The starting design is a 94-residue minibinder that lies against a largely helical surface of its target, a DUF5063 domain-containing protein from Streptomyces.

Target sequence: MSDFEENARRSVIVHLHHAYLHLVAVCANLPVPISLPEDFEPRETVAVLERVAEISDDQPMPEDQQADLFTGAIMILAATDLVAAMNARFVEWRPMAAMATLEVALDALHDLMEWQAEND

Starting binder: MKKKTEIERQIRRLQNILRQLEELATNKHYRAIIKFIKRRLDKATDADDIKYVVALALAFLHILGFDDDDPIVQELLDIFEELDDDDDDDDDDD

Modelled complex:
Amino acid sequence: MSDFEENARRSVIVHLHHAYLHLVAVCANLPVPISLPEDFEPRETVAVLERVAEISDDQPMPEDQQADLFTGAIMILAATDLVAAMNARFVEWRPMAAMATLEVALDALHDLMEWQAEND
Amino acid sequence: MKKKTEIERQIRRLQNILRQLEELATNKHYRAIIKFIKRRLDKATDADDIKYVVALALAFLHILGFDDDDPIVQELLDIFEELDDDDDDDDDDD
Repeated sequence: MSDFEENARRSVIVHLHHAYLHLVAVCANLPVPISLPEDFEPRETVAVLERVAEISDDQPMPEDQQADLFTGAIMILAATDLVAAMNARFVEWRPMAAMATLEVALDALHDLMEWQAEND
Repeated sequence: MKKKTEIERQIRRLQNILRQLEELATNKHYRAIIKFIKRRLDKATDADDIKYVVALALAFLHILGFDDDDPIVQELLDIFEELDDDDDDDDDDD
């Protein structure tokens, strides 16, 4: 594995953990709080992310905020899957896609955090 | 000039793909994500913007379980590769 590929993967993983911790904080402050494991463990995190996405509609909050939660969870899931795919076979578009999904996730989560601050 | 026409062509091509994906999506949240991606494409002005949108679409198809052999994935990869080949970095040194 080249230095370029290793640096790209490491950068994605750092951003992935950063985005996941934002989701943990957001979920703790939801109208119906969701307690997520703070330790990032890929197998456990995938199931947790799927669960958050599935129940986003059950949160008593406006549809836009439900969509922000769903988007945050599903985009972090996408990045998690892309990291696994890069570990199996590096392809140039995968780290770009992973970074893009994490930016989308962070944007959605930041919008939701702003809503939470206004409603606190 | 030629580059601007090529960008508009790739935008239309990507718009058609996203519309097809939106029609196939049965989950309202997946449709909302596709609409978000379409709105990002509406703001795209250069090759880097389009590649960003292609990468998002590829990531989304990956979640849905599409593999790299799927025609839709291949068309997205074609757009990505065509924009890489048309990179406009030759104006700096010449």

The binder's second helix rests on target Phe70, Ile74 and Met75. Its third runs along target Met96, Ala100 and Val104, and its fourth covers target Trp93. All structures and binding effects here are a model's predictions, plausible perhaps, but never measured.

## Design 1

Q: Binder Asp68 forms a loop salt bridge with target Arg94, and binder Phe80 lies against target Trp93 and Met96. What does Asp68Arg/Phe80Ile do to affinity?

A: It sharply reduces predicted affinity, and no reliable pose emerges. Charge repulsion and the lost aromatic ring could both contribute.

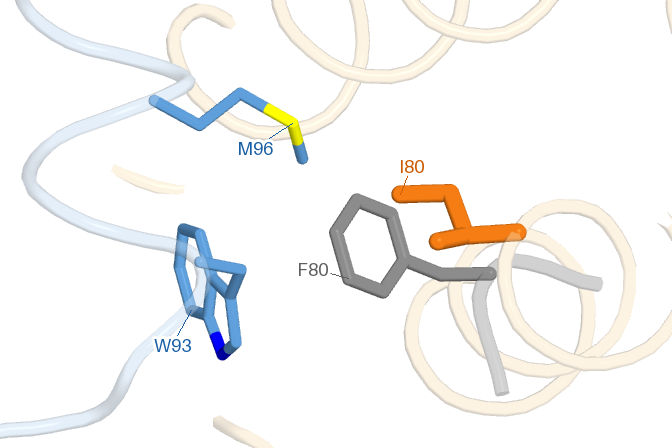
Phe80Ile beside target Trp93 and Met96, with the old side chain gray, the new one orange and target residues blue. Each close-up shows one of several predicted models, with close polar atoms joined by dashes; the discussion ignores those that don't recur across predictions.

## Design 2

Q: Does binding rise when Asp68Trp/Phe80Leu replaces that same bridging acid and packing ring?

A: No, predicted binding falls steeply. The binder's placement is again uncertain, so contacts cannot explain the drop.

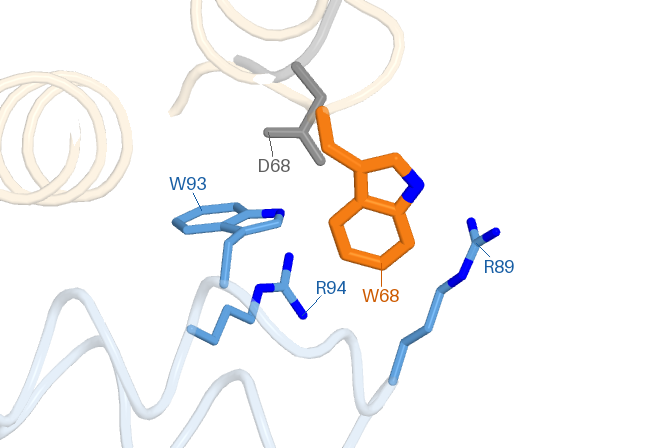
Asp68Trp near target Arg89, Trp93 and Arg94.

## Design 3

Q: At those same two contacts, does Asp68Glu/Phe80Trp make a weaker or stronger partner?

A: Stronger, the model suggests, and both changes carry forward. Glutamate keeps the bridge to target Arg94, while tryptophan reaches target Glu92 as well as Trp93 and Met96. Keeping the charge while broadening the ring probably helps.

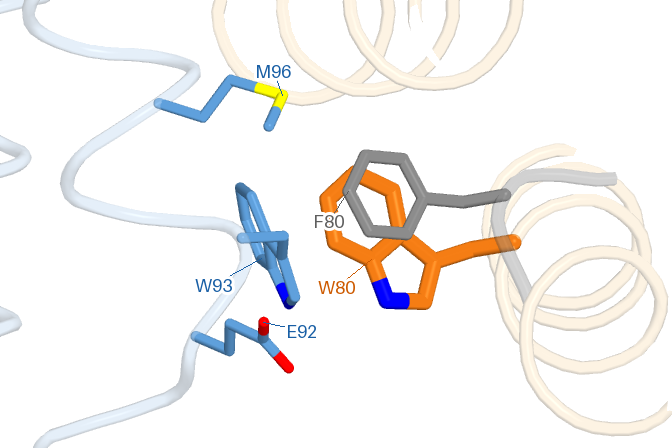
Phe80Trp with target Glu92, Trp93 and Met96.

## Design 4

Q: Binder Lys51, on helix three, grazes target Met96, and binder Glu68 pairs with target Arg94. How does Lys51Leu/Glu68Ala affect the best design so far?

A: It lowers predicted affinity. Leucine remains marginal and alanine holds no lasting contact, so the missing salt bridge is the likelier cause.

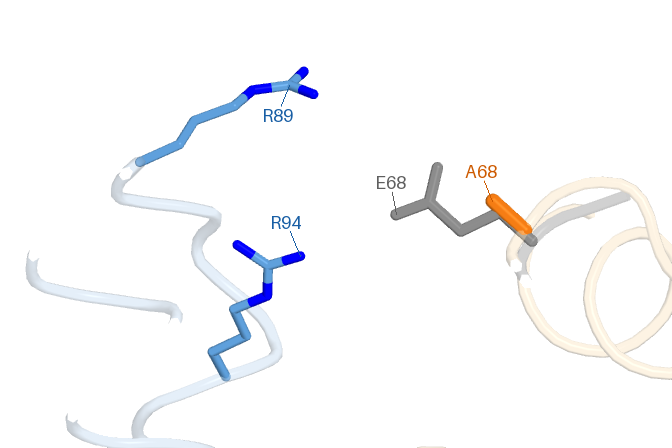
Glu68Ala near target Arg89 and Arg94.

## Design 5

Q: On helix two, binder Lys28 pairs with target Glu63. On helix three, binder Tyr52 covers target Ala100 and hydrogen-bonds to target Glu103. Does Lys28Ile/Tyr52Lys improve binding?

A: No, computed binding drops heavily. Isoleucine disengages, and the new lysine only brushes target Ala100. Binder Glu68 also loses its bridge. These losses apparently outweigh a new bridge from binder Arg40 to target Asp107.

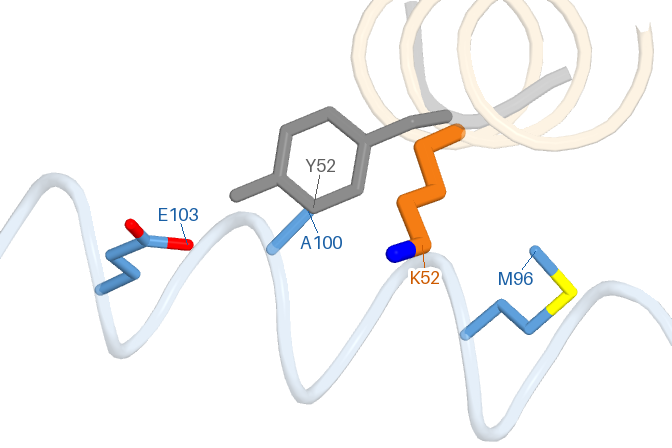
Tyr52Lys with target Met96, Ala100 and Glu103.

## Design 6

Q: Binder Arg40, on helix two, bridges to target Glu103, and binder Leu58, on helix three, leans on target Trp93. Is Arg40Thr/Leu58Asn a weaker or stronger partner?

A: Much weaker, by prediction, with no dependable pose. Giving up a charge pair and a hydrophobic contact together may be too costly.

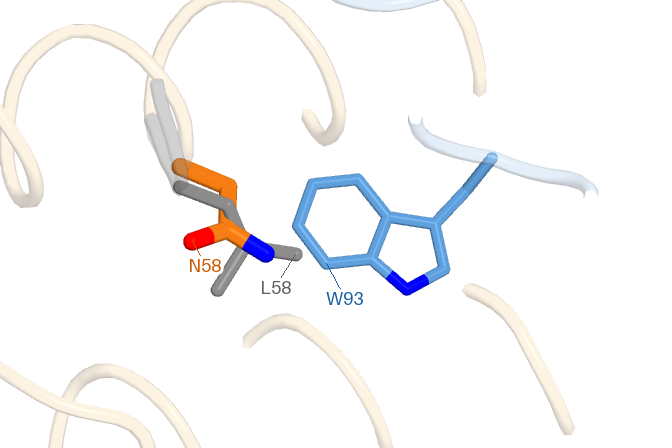
Leu58Asn beside target Trp93.

## Design 7

Q: Binder Lys28 and Tyr52 engage target Glu63 and Glu103, respectively. What does Lys28Gln/Tyr52Glu do to affinity?

A: It greatly reduces modelled affinity. Glutamine finds no stable partner, and the new glutamate sits near target Glu103, where the two acids likely repel.

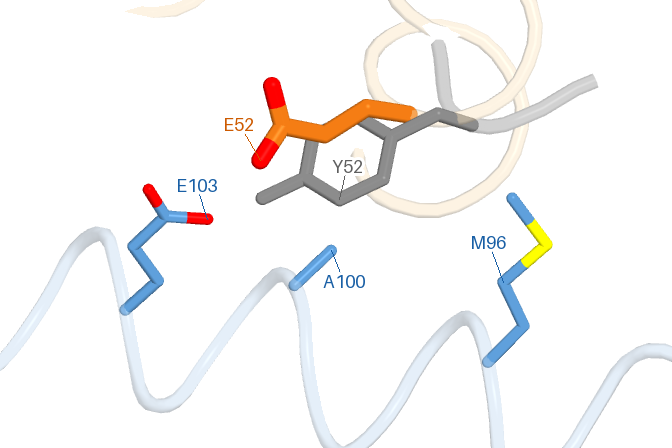
Tyr52Glu with target Met96, Ala100 and Glu103.

## Design 8

Q: Binder Lys51 only skims target Met96. Does binding rise with Lys51Met?

A: No, predicted binding stays about level, and the change is not kept. Methionine makes the same glancing contact, suggesting this position contributes little.

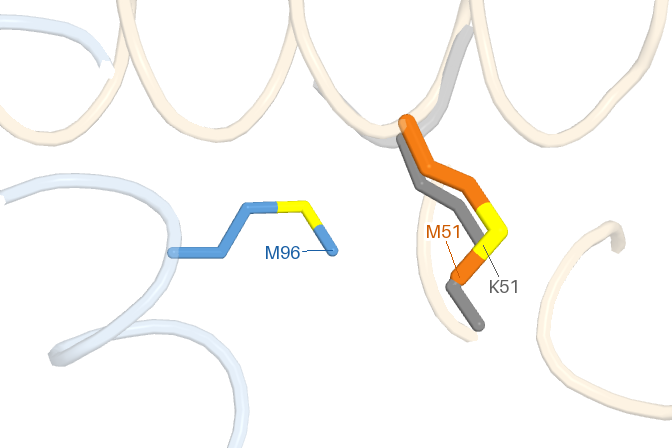
Lys51Met beside target Met96.

## Design 9

Q: Binder Ala55, on helix three, nestles against target Met96 and Ala97, while binder Trp80 spans target Glu92, Trp93 and Met96. Is Ala55Gly/Trp80Met weaker or stronger?

A: Far weaker in the model. Glycine hardly reaches the target, methionine keeps only target Met96, and helix two's contacts shift. Thinner packing probably hurts, and glycine may also loosen its helix.

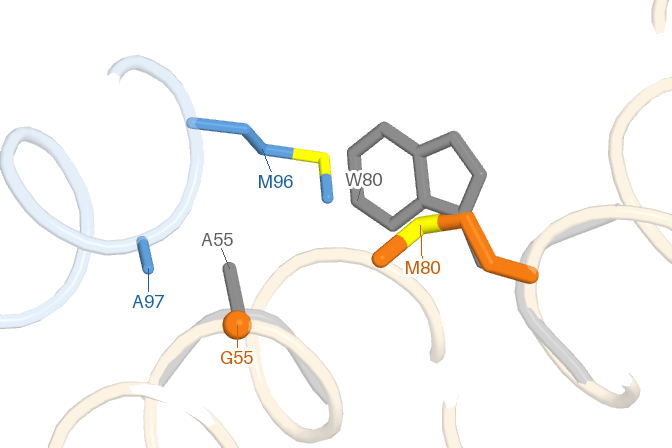
Ala55Gly/Trp80Met near target Met96 and Ala97, with the old binder overlaid on the new pose.

## Design 10

Q: Binder Tyr52 meets target Ala100 and Glu103. What does Tyr52Glu alone do to affinity?

A: It cuts predicted affinity severely. The acid again faces target Glu103, and binder Lys28 and Arg40 lose their bridges to target Glu63 and Glu103. Lost ring packing and added repulsion here could be enough to explain design 7.

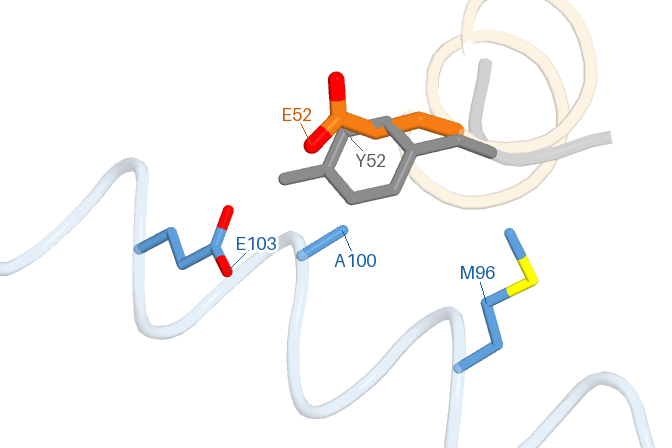
The single change Tyr52Glu, among target Met96, Ala100 and Glu103.

## Design 11

Q: Binder Lys28 bridges to target Glu63, and binder Phe60, on helix three, brushes target Met75. Does Lys28Leu/Phe60Tyr raise binding?

A: No, computed binding is about the same, and neither change is kept. Leucine only grazes target Glu63, and tyrosine has no persistent contact. The bridge seems dispensable, though new packing by binder Tyr30 and His62 may compensate.

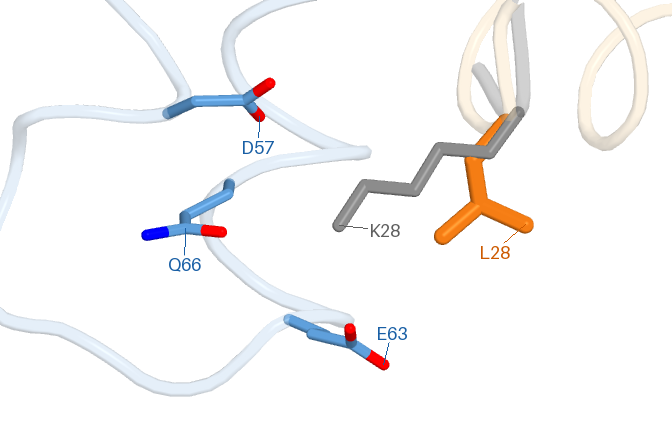
Lys28Leu near target Asp57, Glu63 and Gln66.

## Design 12

Q: Binder Ile33, on helix two, touches target Phe70, Thr71 and Met75, and binder His62, on helix three, touches target Asp81. Is Ile33Leu/His62Phe a weaker or stronger partner?

A: Neither, by prediction, so the best design so far stands. Leucine keeps the same neighbors, as a similar hydrophobic residue might, while phenylalanine meets target Trp93 instead.

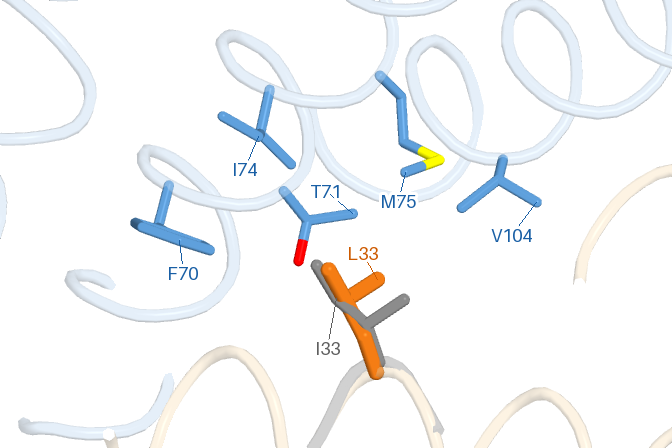
Ile33Leu among target Phe70, Thr71, Ile74, Met75 and Val104.

## Design 13

Q: Binder Lys51 grazes target Met96, and binder Trp80 covers target Glu92, Trp93 and Met96. How does Lys51Ala/Trp80Leu affect affinity?

A: It lowers predicted affinity substantially. Alanine stays peripheral, and leucine retains only target Met96. Since binder position 51 tolerates methionine, the lost ring is the main suspect.

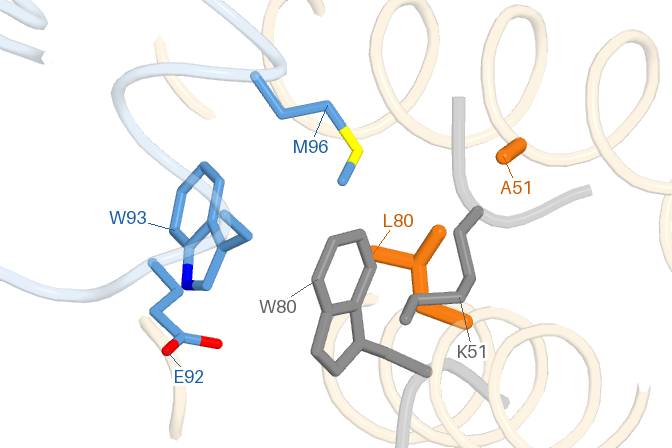
Lys51Ala/Trp80Leu with target Glu92, Trp93 and Met96.

## Design 14

Q: On helix two, binder His29 hydrogen-bonds to target Asp57 and touches target Gln66, Ala67 and Phe70. On helix three, binder Ile63 sits against target Ile74 and Ala78. Does binding rise with His29Arg/Ile63Arg?

A: Yes, predicted binding rises, and both changes carry forward. Binder Arg29 bridges to target Asp57 and Glu63 and hydrogen-bonds to target Gln66. Binder Arg63 bridges to target Glu50 and Asp81 while lying along target Leu77 and Ala78. Arginine likely suits these sites because its stem packs while its tip reaches acids, though each change's share is unknown.

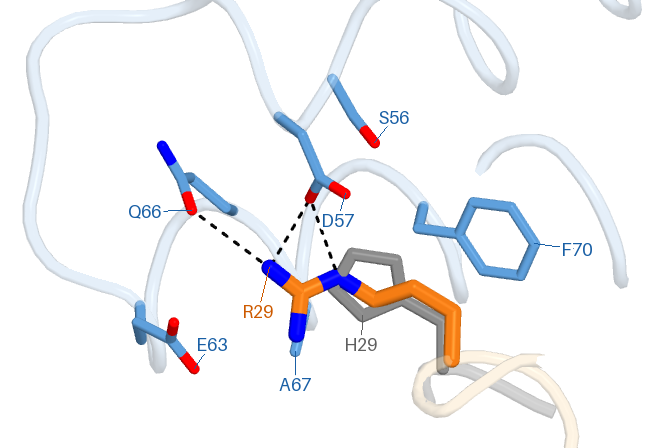
His29Arg with target Asp57, Glu63, Gln66, Ala67 and Phe70.

## Design 15

Q: Binder Lys51 skims target Met96, and binder Leu58 presses on target Trp93. Is Lys51Arg/Leu58Gly weaker or stronger than the best design so far?

A: Much weaker, the model predicts. Arginine remains marginal, glycine scarcely meets target Trp93, and binder His62 loses contact with target Asp81. Lost packing and a more flexible helix are plausible causes.

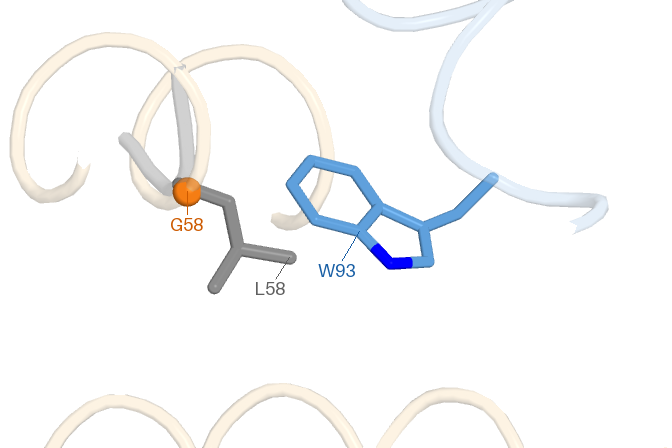
Leu58Gly beside target Trp93.

## Design 16

Q: Binder Phe36, on helix two, rests on target Val104. What does Phe36Ile do to affinity?

A: It raises predicted affinity, and the change is kept. Isoleucine still meets target Val104, and binder Arg40 gains a bridge to target Asp107. The smaller side chain may let that arginine, one turn away, settle better.

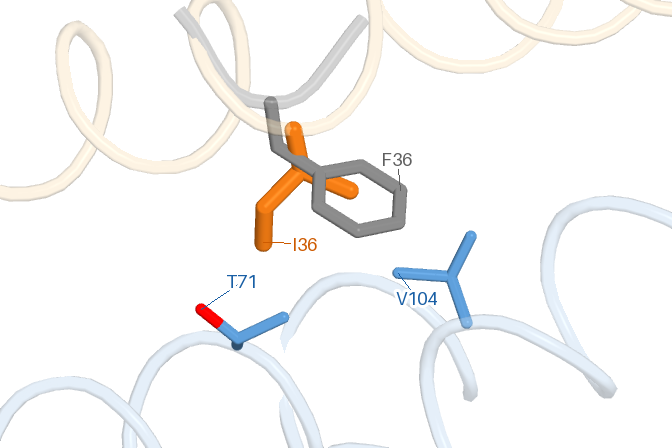
Phe36Ile near target Thr71 and Val104.

## What this target wants

The best design overall is design 16, carrying His29Arg/Phe36Ile/Ile63Arg/Asp68Glu/Phe80Trp. It is predicted to bind far better than the start.

Final binder: MKKKTEIERQIRRLQNILRQLEELATNKRYRAIIKIIKRRLDKATDADDIKYVVALALAFLHRLGFDEDDPIVQELLDIWEELDDDDDDDDDDD

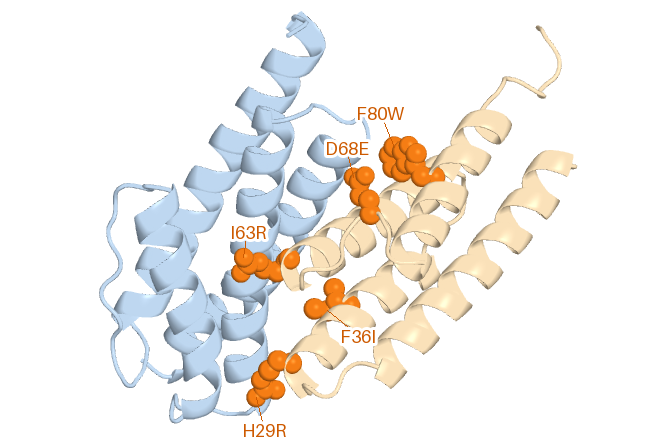
The final complex, with the target pale blue, the binder pale orange and side chains that differ from the start as orange spheres.

The predictions favor hydrophobic packing flanked by complementary charges. Around target Trp93 and Met96, that means a broad aromatic ring at binder position 80, supported by Leu58 and Ala55. Binder position 36 prefers isoleucine to phenylalanine against target Val104, and position 52 favors tyrosine, which both packs and hydrogen-bonds.

For charge, the predictions favor the arginine pair at binder positions 29 and 63, facing the target's acids, and an acid at binder position 68, facing target Arg94. Binder Arg40 adds bridges to target Glu103 and Asp107. Binder positions 28 and 51 look more forgiving.

Lysine or glutamate in place of binder Tyr52 looks best avoided, with the clearest evidence against glutamate. Paired changes also argue against removing the acid at binder position 68, shrinking 80 to an aliphatic residue, making 58 polar, or putting glycine at 55 or 58.